# Editing a minibinder against a Dialister C40 family peptidase

The binder covers a surface of the Dialister C40 family peptidase made of loops, strands and a short helical stretch, with both nonpolar and charged side chains. All structures and outcomes here are computed predictions rather than measurements.

Target sequence: MLENKDFTDLLGIPFDKVKCWELVQEVYRRNHVHLPNYDEIPCIGEKYKYTGFAPVKEPSEGDICVYDLLGHGVDHAAVYLGNNMIIHATVPNGVCIERFSRYRPRLKGVYRYGNTRH

Starting binder, 85 residues: HLSPEEKKQREMLKDALFWYEVVKAQIELAQKSKEMLENHPGELSPEELEEYQEALEDGPEEKYQQQLRALEILIQKLEDFIASQ

Computed backbone of the complex, before any changes:
Amino acid sequence: MLENKDFTDLLGIPFDKVKCWELVQEVYRRNHVHLPNYDEIPCIGEKYKYTGFAPVKEPSEGDICVYDLLGHGVDHAAVYLGNNMIIHATVPNGVCIERFSRYRPRLKGVYRYGNTRH
Amino acid sequence: HLSPEEKKQREMLKDALFWYEVVKAQIELAQKSKEMLENHPGELSPEELEEYQEALEDGPEEKYQQQLRALEILIQKLEDFIASQ
């Protein structure tokens, strides 16, 4: 779960300054979790044992949502904020909060950080 | 031998083209959802009905068309810059 949920200062940052994984890293950094730099999002599930993430069926606040937006393999990531909302970096809107359901047709996996005490 | 600025512009073009296709697919889903709800509601399972209604609530086609037009402008600007090199 996210202890620090204030991301208002990130909204609108252009994609060429903050890309999708960099946005995920910043959300987690503000919550005292340092995620490694990541050249390919498809490896998030394979890095589960090194990053402490486990796959889950339904998103909860703080989970990483991983997408195949164009159908050619995993190509995007977002953080679930609860209440059908995600935060992610995009080209049309920069860093923005959008409805989770807008991107659900292309969702490939949801991953939860391994803090078992919730 | 590309300059740092030209490399940046080509990366931005690649990203803009990626998101252009994403938004275009969302327009197609919105159009299909509207057609199915208006013209074929009796042919939909309850689950399909809910999915199409949710798609329209998440983003009416006009919202996505506005995003697509903004992306077209950005893409044209990037292509013009690259062509001038």

Each round edits the template, meaning the best design so far. Edited residues always belong to the binder.

## Round 1: Phe18→Tyr

Problem: Is the design predicted to bind worse after Phe18→Tyr?

Solution: No, it is predicted to bind about the same. Either ring on helix 1 rests against target Leu69, Leu70 and Asp75. Tyrosine adds a hydrogen bond to Asp75, which may only repay the cost of displacing water.

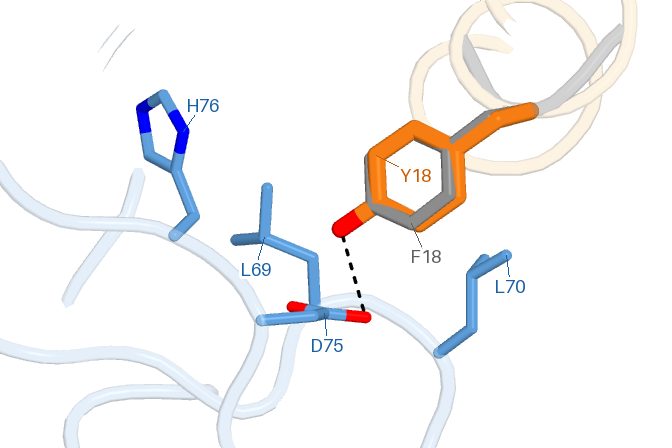
Phe18→Tyr, with the old side chain gray, the new one orange, and target Leu69, Leu70, Asp75 and His76 blue. The close-ups each come from a single predicted structure, whose polar contacts are dashed; the text counts only contacts that most of the models share.

## Round 2: Asp58→Gln

Problem: Does Asp58→Gln raise, lower or preserve predicted binding?

Solution: It preserves it. On helix 2, aspartate forms a salt bridge with target Arg99 and hydrogen bonds with Ser101 and the Arg102 backbone. Glutamine loses the bridge but stays against Ser101 and Arg102, bonding to the Ser101 backbone, which perhaps compensates.

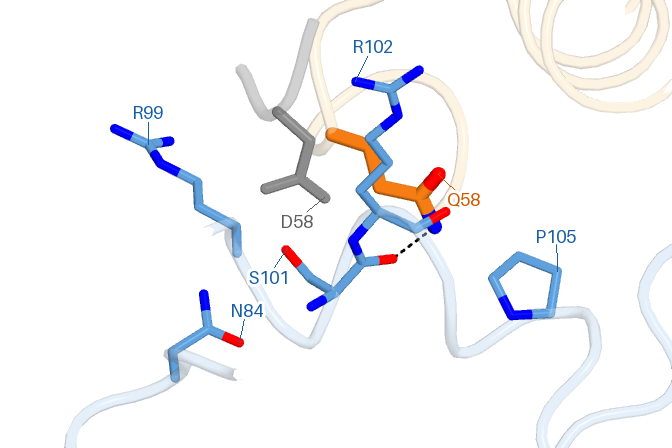
Asp58→Gln with target Arg99, Ser101 and Arg102.

## Round 3: Glu21→Lys

Problem: With Glu21→Lys, is the binder expected to be less sticky?

Solution: Yes, far less sticky in the prediction. Glutamate on helix 1 lies against target Leu70, whereas the lysine variant cannot be placed reliably. Added positive charge may be unwelcome at this arginine-rich site.

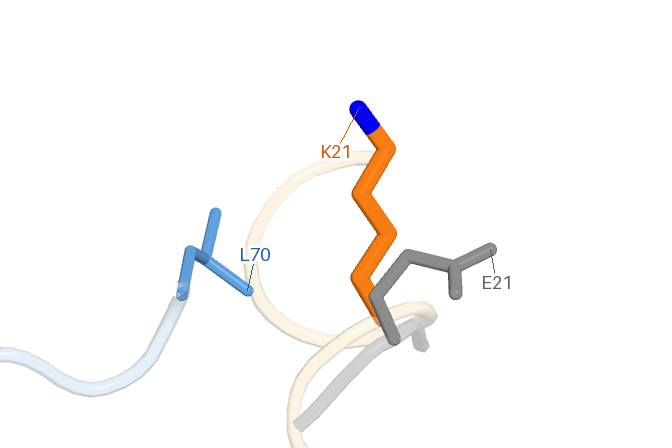
Glu21→Lys with target Leu70.

## Round 4: Lys8→Arg

Problem: Does Lys8→Arg outperform the template in modelled binding?

Solution: No, they perform alike. Lysine, early in helix 1, pairs with target Asp16, while arginine makes no lasting contact. That salt bridge seems dispensable.

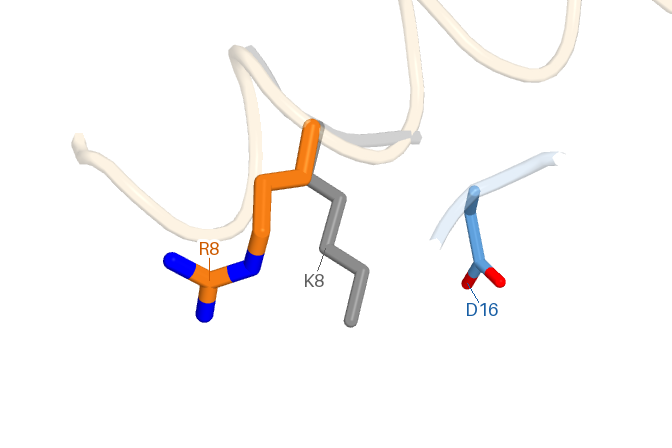
Lys8→Arg with target Asp16.

## Round 5: Glu21→Ser, Leu29→Phe, Asp58→His

Problem: If the binder carries these edits, does predicted binding strengthen?

Solution: No, it stays about the same. Serine keeps the contact with target Leu70, and phenylalanine the one with Pro105. Histidine reduces aspartate's network to packing and a hydrogen bond with target Arg99. In this combination, neither acid appears essential.

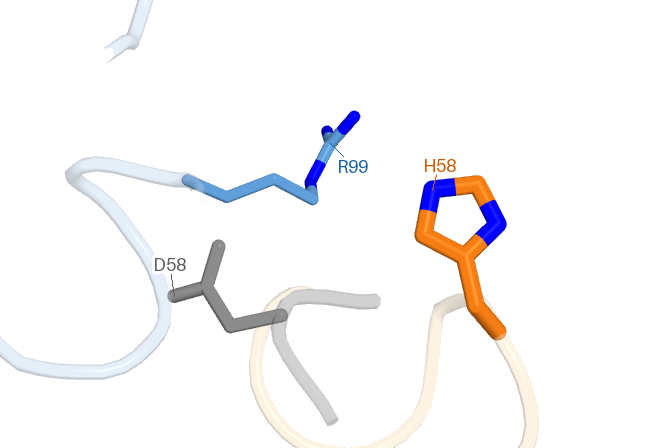
Asp58→His with target Arg99, the old binder superimposed on the new pose.

## Round 6: Glu57→Tyr

Problem: Does Glu57→Tyr make a worse predicted binder?

Solution: No, a comparable one. This helix 2 position trades a backbone hydrogen bond with target Arg99 for packing against it, while binder Gln26 stops packing against target Arg102.

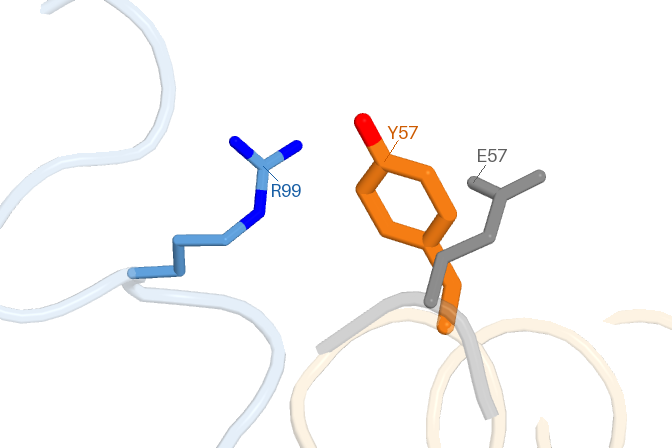
Glu57→Tyr with target Arg99.

## Round 7: Val22→Ile, Glu54→Gly, Glu57→Ser

Problem: Consider these edits together. Do they raise, lower or preserve computed binding?

Solution: They lower it. Isoleucine keeps valine's contacts with target Leu69 and Leu70. Glycine gives up a salt bridge to target Arg104 for a backbone bond to Arg99, which serine only grazes. The binder also loses its bridge to target Asp16 and hydrogen bond to Ser101. Lost polar contacts and glycine's tendency to loosen helices could both matter, but no edit is isolated.

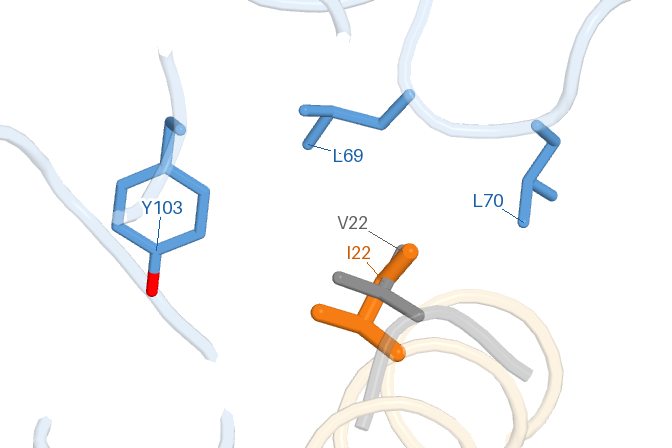
Val22→Ile with target Leu69, Leu70 and Tyr103.

## Round 8: Gln67→Glu

Problem: Does Gln67→Glu make the modelled binder less sticky?

Solution: No, it is predicted to be stickier, and it replaces the starting design as the template. Both side chains on helix 3 rest against target Pro92, but glutamate turns a hydrogen bond with Arg102 into a salt bridge and adds a hydrogen bond to Asn93. These gains apparently outweigh the nearby negative charge of target Glu98 and the loss of binder Asp58's bond to the target backbone.

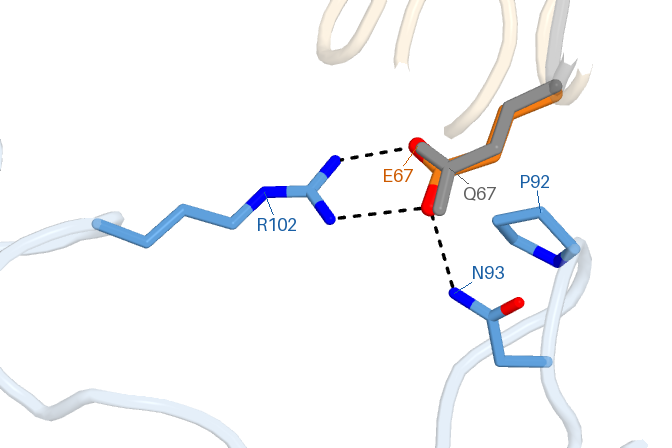
Gln67→Glu with target Pro92, Asn93 and Arg102.

## Round 9: Glu51→Leu

Problem: Is the Glu51→Leu variant expected to outperform the template?

Solution: No, its predicted binding is far worse. Glutamate on helix 2 has no stable target contact, yet the variant has no dependable docking position. The contacts do not explain this.

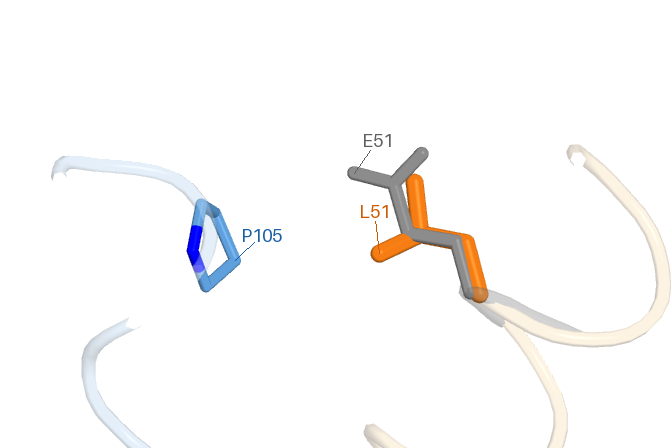
Glu51→Leu with target Pro105, the variant superimposed on the earlier pose.

## Round 10: Gln26→Asp

Problem: With Gln26→Asp, does predicted binding get stronger?

Solution: Yes, and the edit joins Glu67 in the template. Glutamine on helix 1 hydrogen-bonds to target Arg102, whereas aspartate forms salt bridges with both Arg102 and Arg106. One carboxylate serving two arginines plausibly explains the gain. Backbone hydrogen bonds also link binder Val22 to target Arg106 and binder Asp58 to target Arg102.

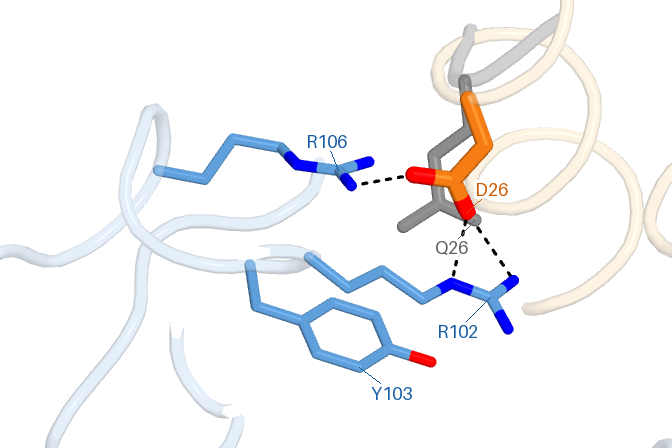
Gln26→Asp with target Arg102, Tyr103 and Arg106.

## Round 11: Glu11→Gln, Val22→Phe, Asp26→Lys

Problem: Is predicted binding worse after these edits?

Solution: Yes, far worse. Glutamine loses a salt bridge to target Lys19. Phenylalanine reaches target Tyr103 but leaves Leu70 and Arg106. Lysine replaces both arginine bridges with a hydrogen bond to the target's Arg102 backbone, and binder Glu54 loses its bridge to target Arg104. Charge reversal is a likely contributor, though the effects cannot be separated.

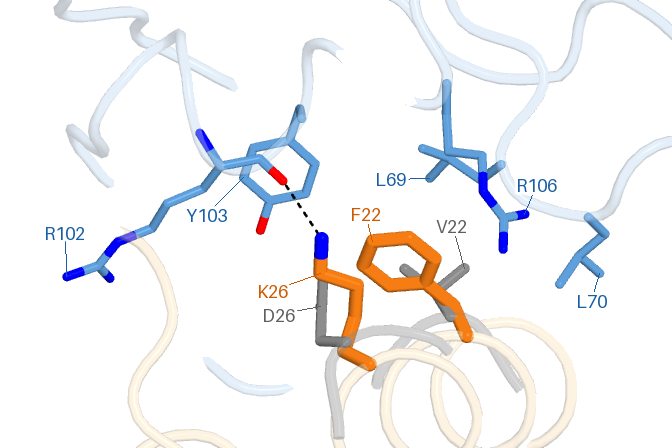
Val22→Phe and Asp26→Lys with target Leu69, Leu70, Arg102, Tyr103 and Arg106.

## Round 12: Glu51→Leu

Problem: On the template that now carries Asp26, does Glu51→Leu raise, lower or preserve predicted binding?

Solution: It preserves it. Leucine now reaches target Pro105, where glutamate has no lasting contact. The contrast with round 9 suggests either dependence on the surrounding sequence or uncertainty in the prediction.

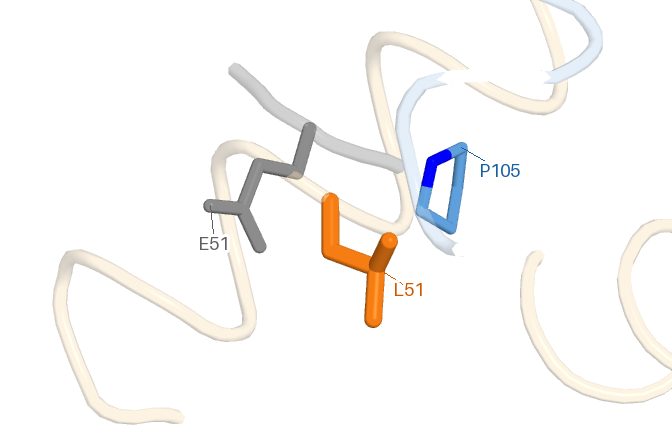
Glu51→Leu with target Pro105.

## Round 13: Phe18→Ile, Val23→Asp, Asp58→Glu

Problem: Is this variant expected to be less sticky?

Solution: No, it is modelled as about equally sticky. Isoleucine keeps target Leu69 and Leu70 but loses Asp75, and glutamate preserves the network at binder position 58. Binder Asp23 gains a salt bridge to target Arg102, while binder Glu54 loses its bridge to Arg104. Gains and losses may cancel.

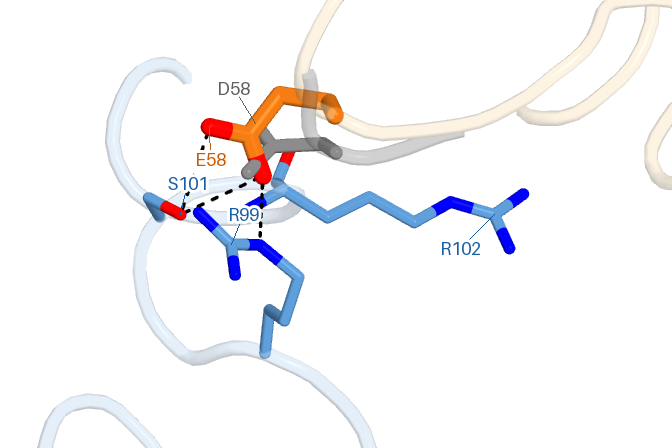
Asp58→Glu with target Arg99, Ser101 and Arg102.

## Round 14: Glu21→Asp

Problem: Does Glu21→Asp outperform the template in computed binding?

Solution: No, they perform alike. The shorter acid keeps the charge and the contact with target Leu70, so length seems to matter little here.

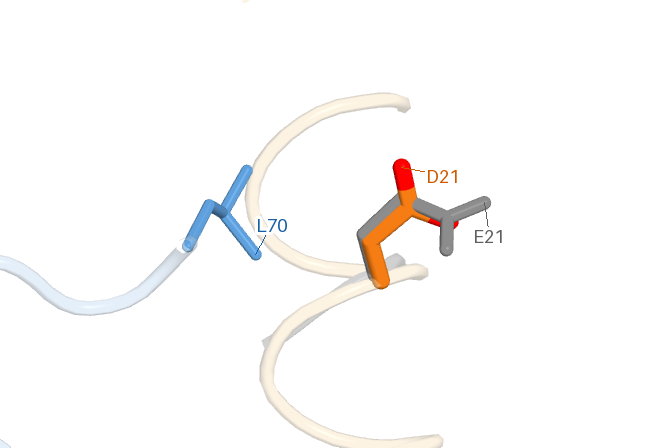
Glu21→Asp with target Leu70.

## Round 15: Glu67→Met

Problem: If the binder carries Glu67→Met, does modelled binding strengthen?

Solution: No, it weakens greatly. Methionine only brushes target Pro92, Asn93 and Arg102, forfeiting glutamate's hydrogen bond and salt bridge. Binder Val22 also loses its bond to target Arg106. Together with round 8, this suggests that the position benefits from polar bonding, especially by an acid.

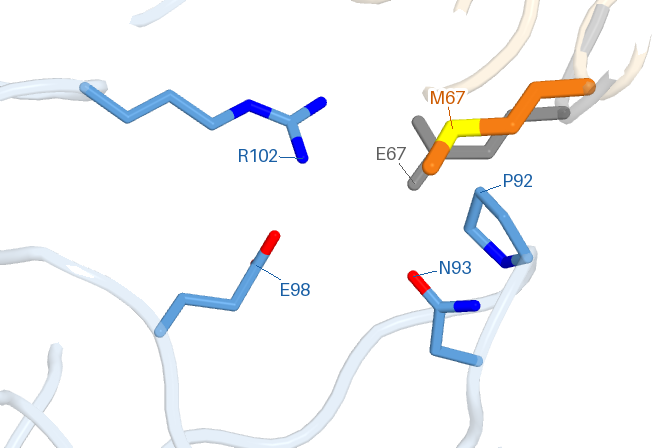
Glu67→Met with target Pro92, Asn93, Glu98 and Arg102.

## Round 16: Trp19→Phe, Asp58→Tyr, Glu67→Arg

Problem: Is this design predicted to bind worse than the template?

Solution: Yes, much worse, and its placement is too uncertain to assign contacts. In the template, tryptophan on helix 1 spans target Leu69, His76, Thr90, Val91 and Pro92. A smaller ring there, the lost acid beside target Arg99, and a positive charge facing target Arg102 could each contribute.

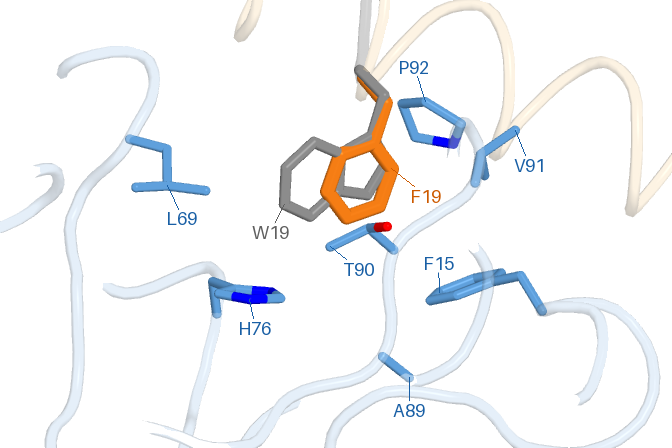
Trp19→Phe with target Leu69, His76, Thr90, Val91 and Pro92.

## Round 17: Trp19→Thr, Ala25→Asn, Leu71→Val

Problem: Do these edits raise, lower or preserve expected binding?

Solution: They lower it sharply. Of tryptophan's target partners, threonine retains only Val91 and Pro92. Valine on helix 3 keeps target Pro92 but loses Val91, and asparagine, like alanine, hardly reaches target Arg106. Reduced nonpolar packing is the likely cause, though no edit is tested alone.

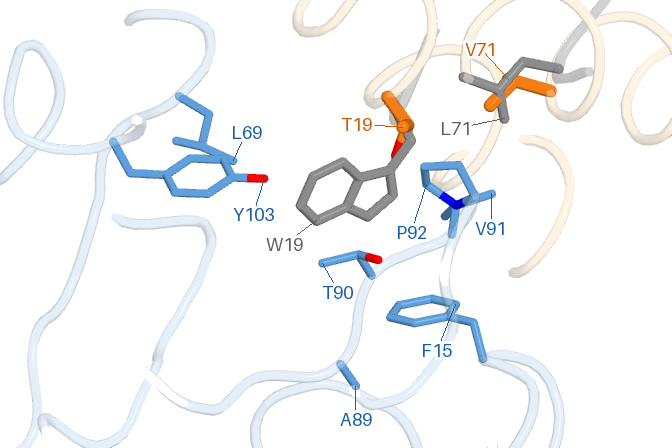
Trp19→Thr and Leu71→Val with target Leu69, Thr90, Val91 and Pro92.

## Round 18: Glu62→Gln

Problem: With Glu62→Gln, does the modelled binder become less sticky?

Solution: No, it is predicted to be about as sticky. Neither side chain at this helix 3 position engages the target consistently, which probably explains the indifference.

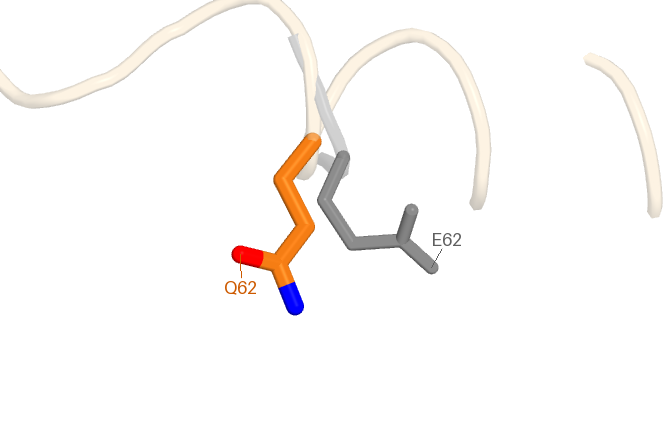
Glu62→Gln, with no target residue near enough to draw.

## Round 19: Met12→Leu, Ala16→Ser, Ala25→Glu

Problem: Does this variant outperform the template in predicted binding?

Solution: Yes, and all three helix 1 edits are kept. Leucine lies against target Asp16 as methionine does, and serine, like alanine, skims target Val91. Glutamate turns a marginal contact with target Arg106 into a salt bridge, while binder Glu57 gains one with target Arg99. The new charge pairs are a plausible explanation, but the credit belongs to the set.

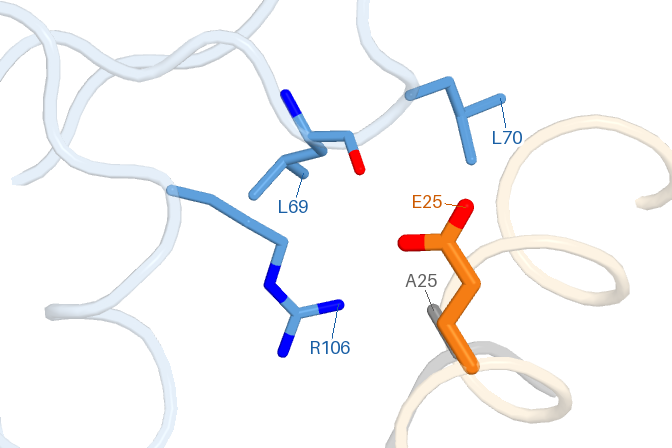
Ala25→Glu with target Leu69, Leu70 and Arg106.

## The resulting design

The best design carries Met12→Leu, Ala16→Ser, Ala25→Glu, Gln26→Asp and Gln67→Glu. It is predicted to bind far better than the starting design, with a confidently modelled interface.

Final sequence: HLSPEEKKQRELLKDSLFWYEVVKEDIELAQKSKEMLENHPGELSPEELEEYQEALEDGPEEKYQQELRALEILIQKLEDFIASQ

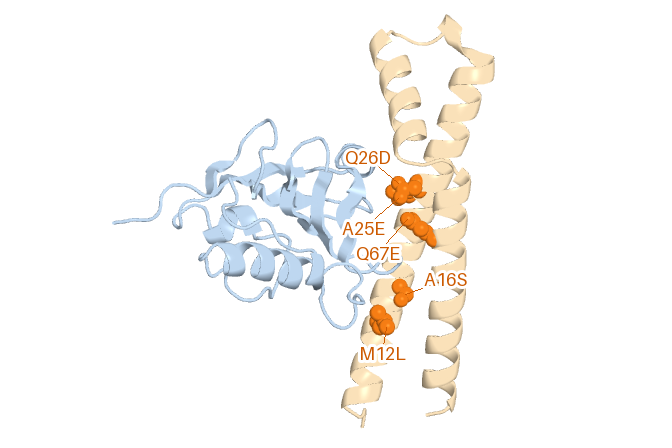
The final complex, with the target pale blue, the binder pale orange, and side chains that differ from the start as orange spheres.

## What this target wants

The predictions favor acids facing the target's arginines. The clearest cases, each isolated by a single edit, are binder Glu67 against target Arg102 and binder Asp26 between target Arg102 and Arg106. Binder Glu25, Glu54, Glu57 and Asp58 extend the pattern, although positions 57 and 58 accept some neutral replacements, and an extra salt bridge does not always help.

They also appear to favor broad nonpolar packing. Binder Phe18 and Val22 cover target Leu69 and Leu70, while binder Trp19 and Leu71 cover target Val91 and Pro92. The large ring at binder position 19 looks worth keeping, though that evidence comes only from combined edits.

The predictions argue against lysine at binder position 21 and methionine at 67. Less directly, they disfavor positive charge at 26 or 67, glycine at 54, and smaller side chains at 19 and 71.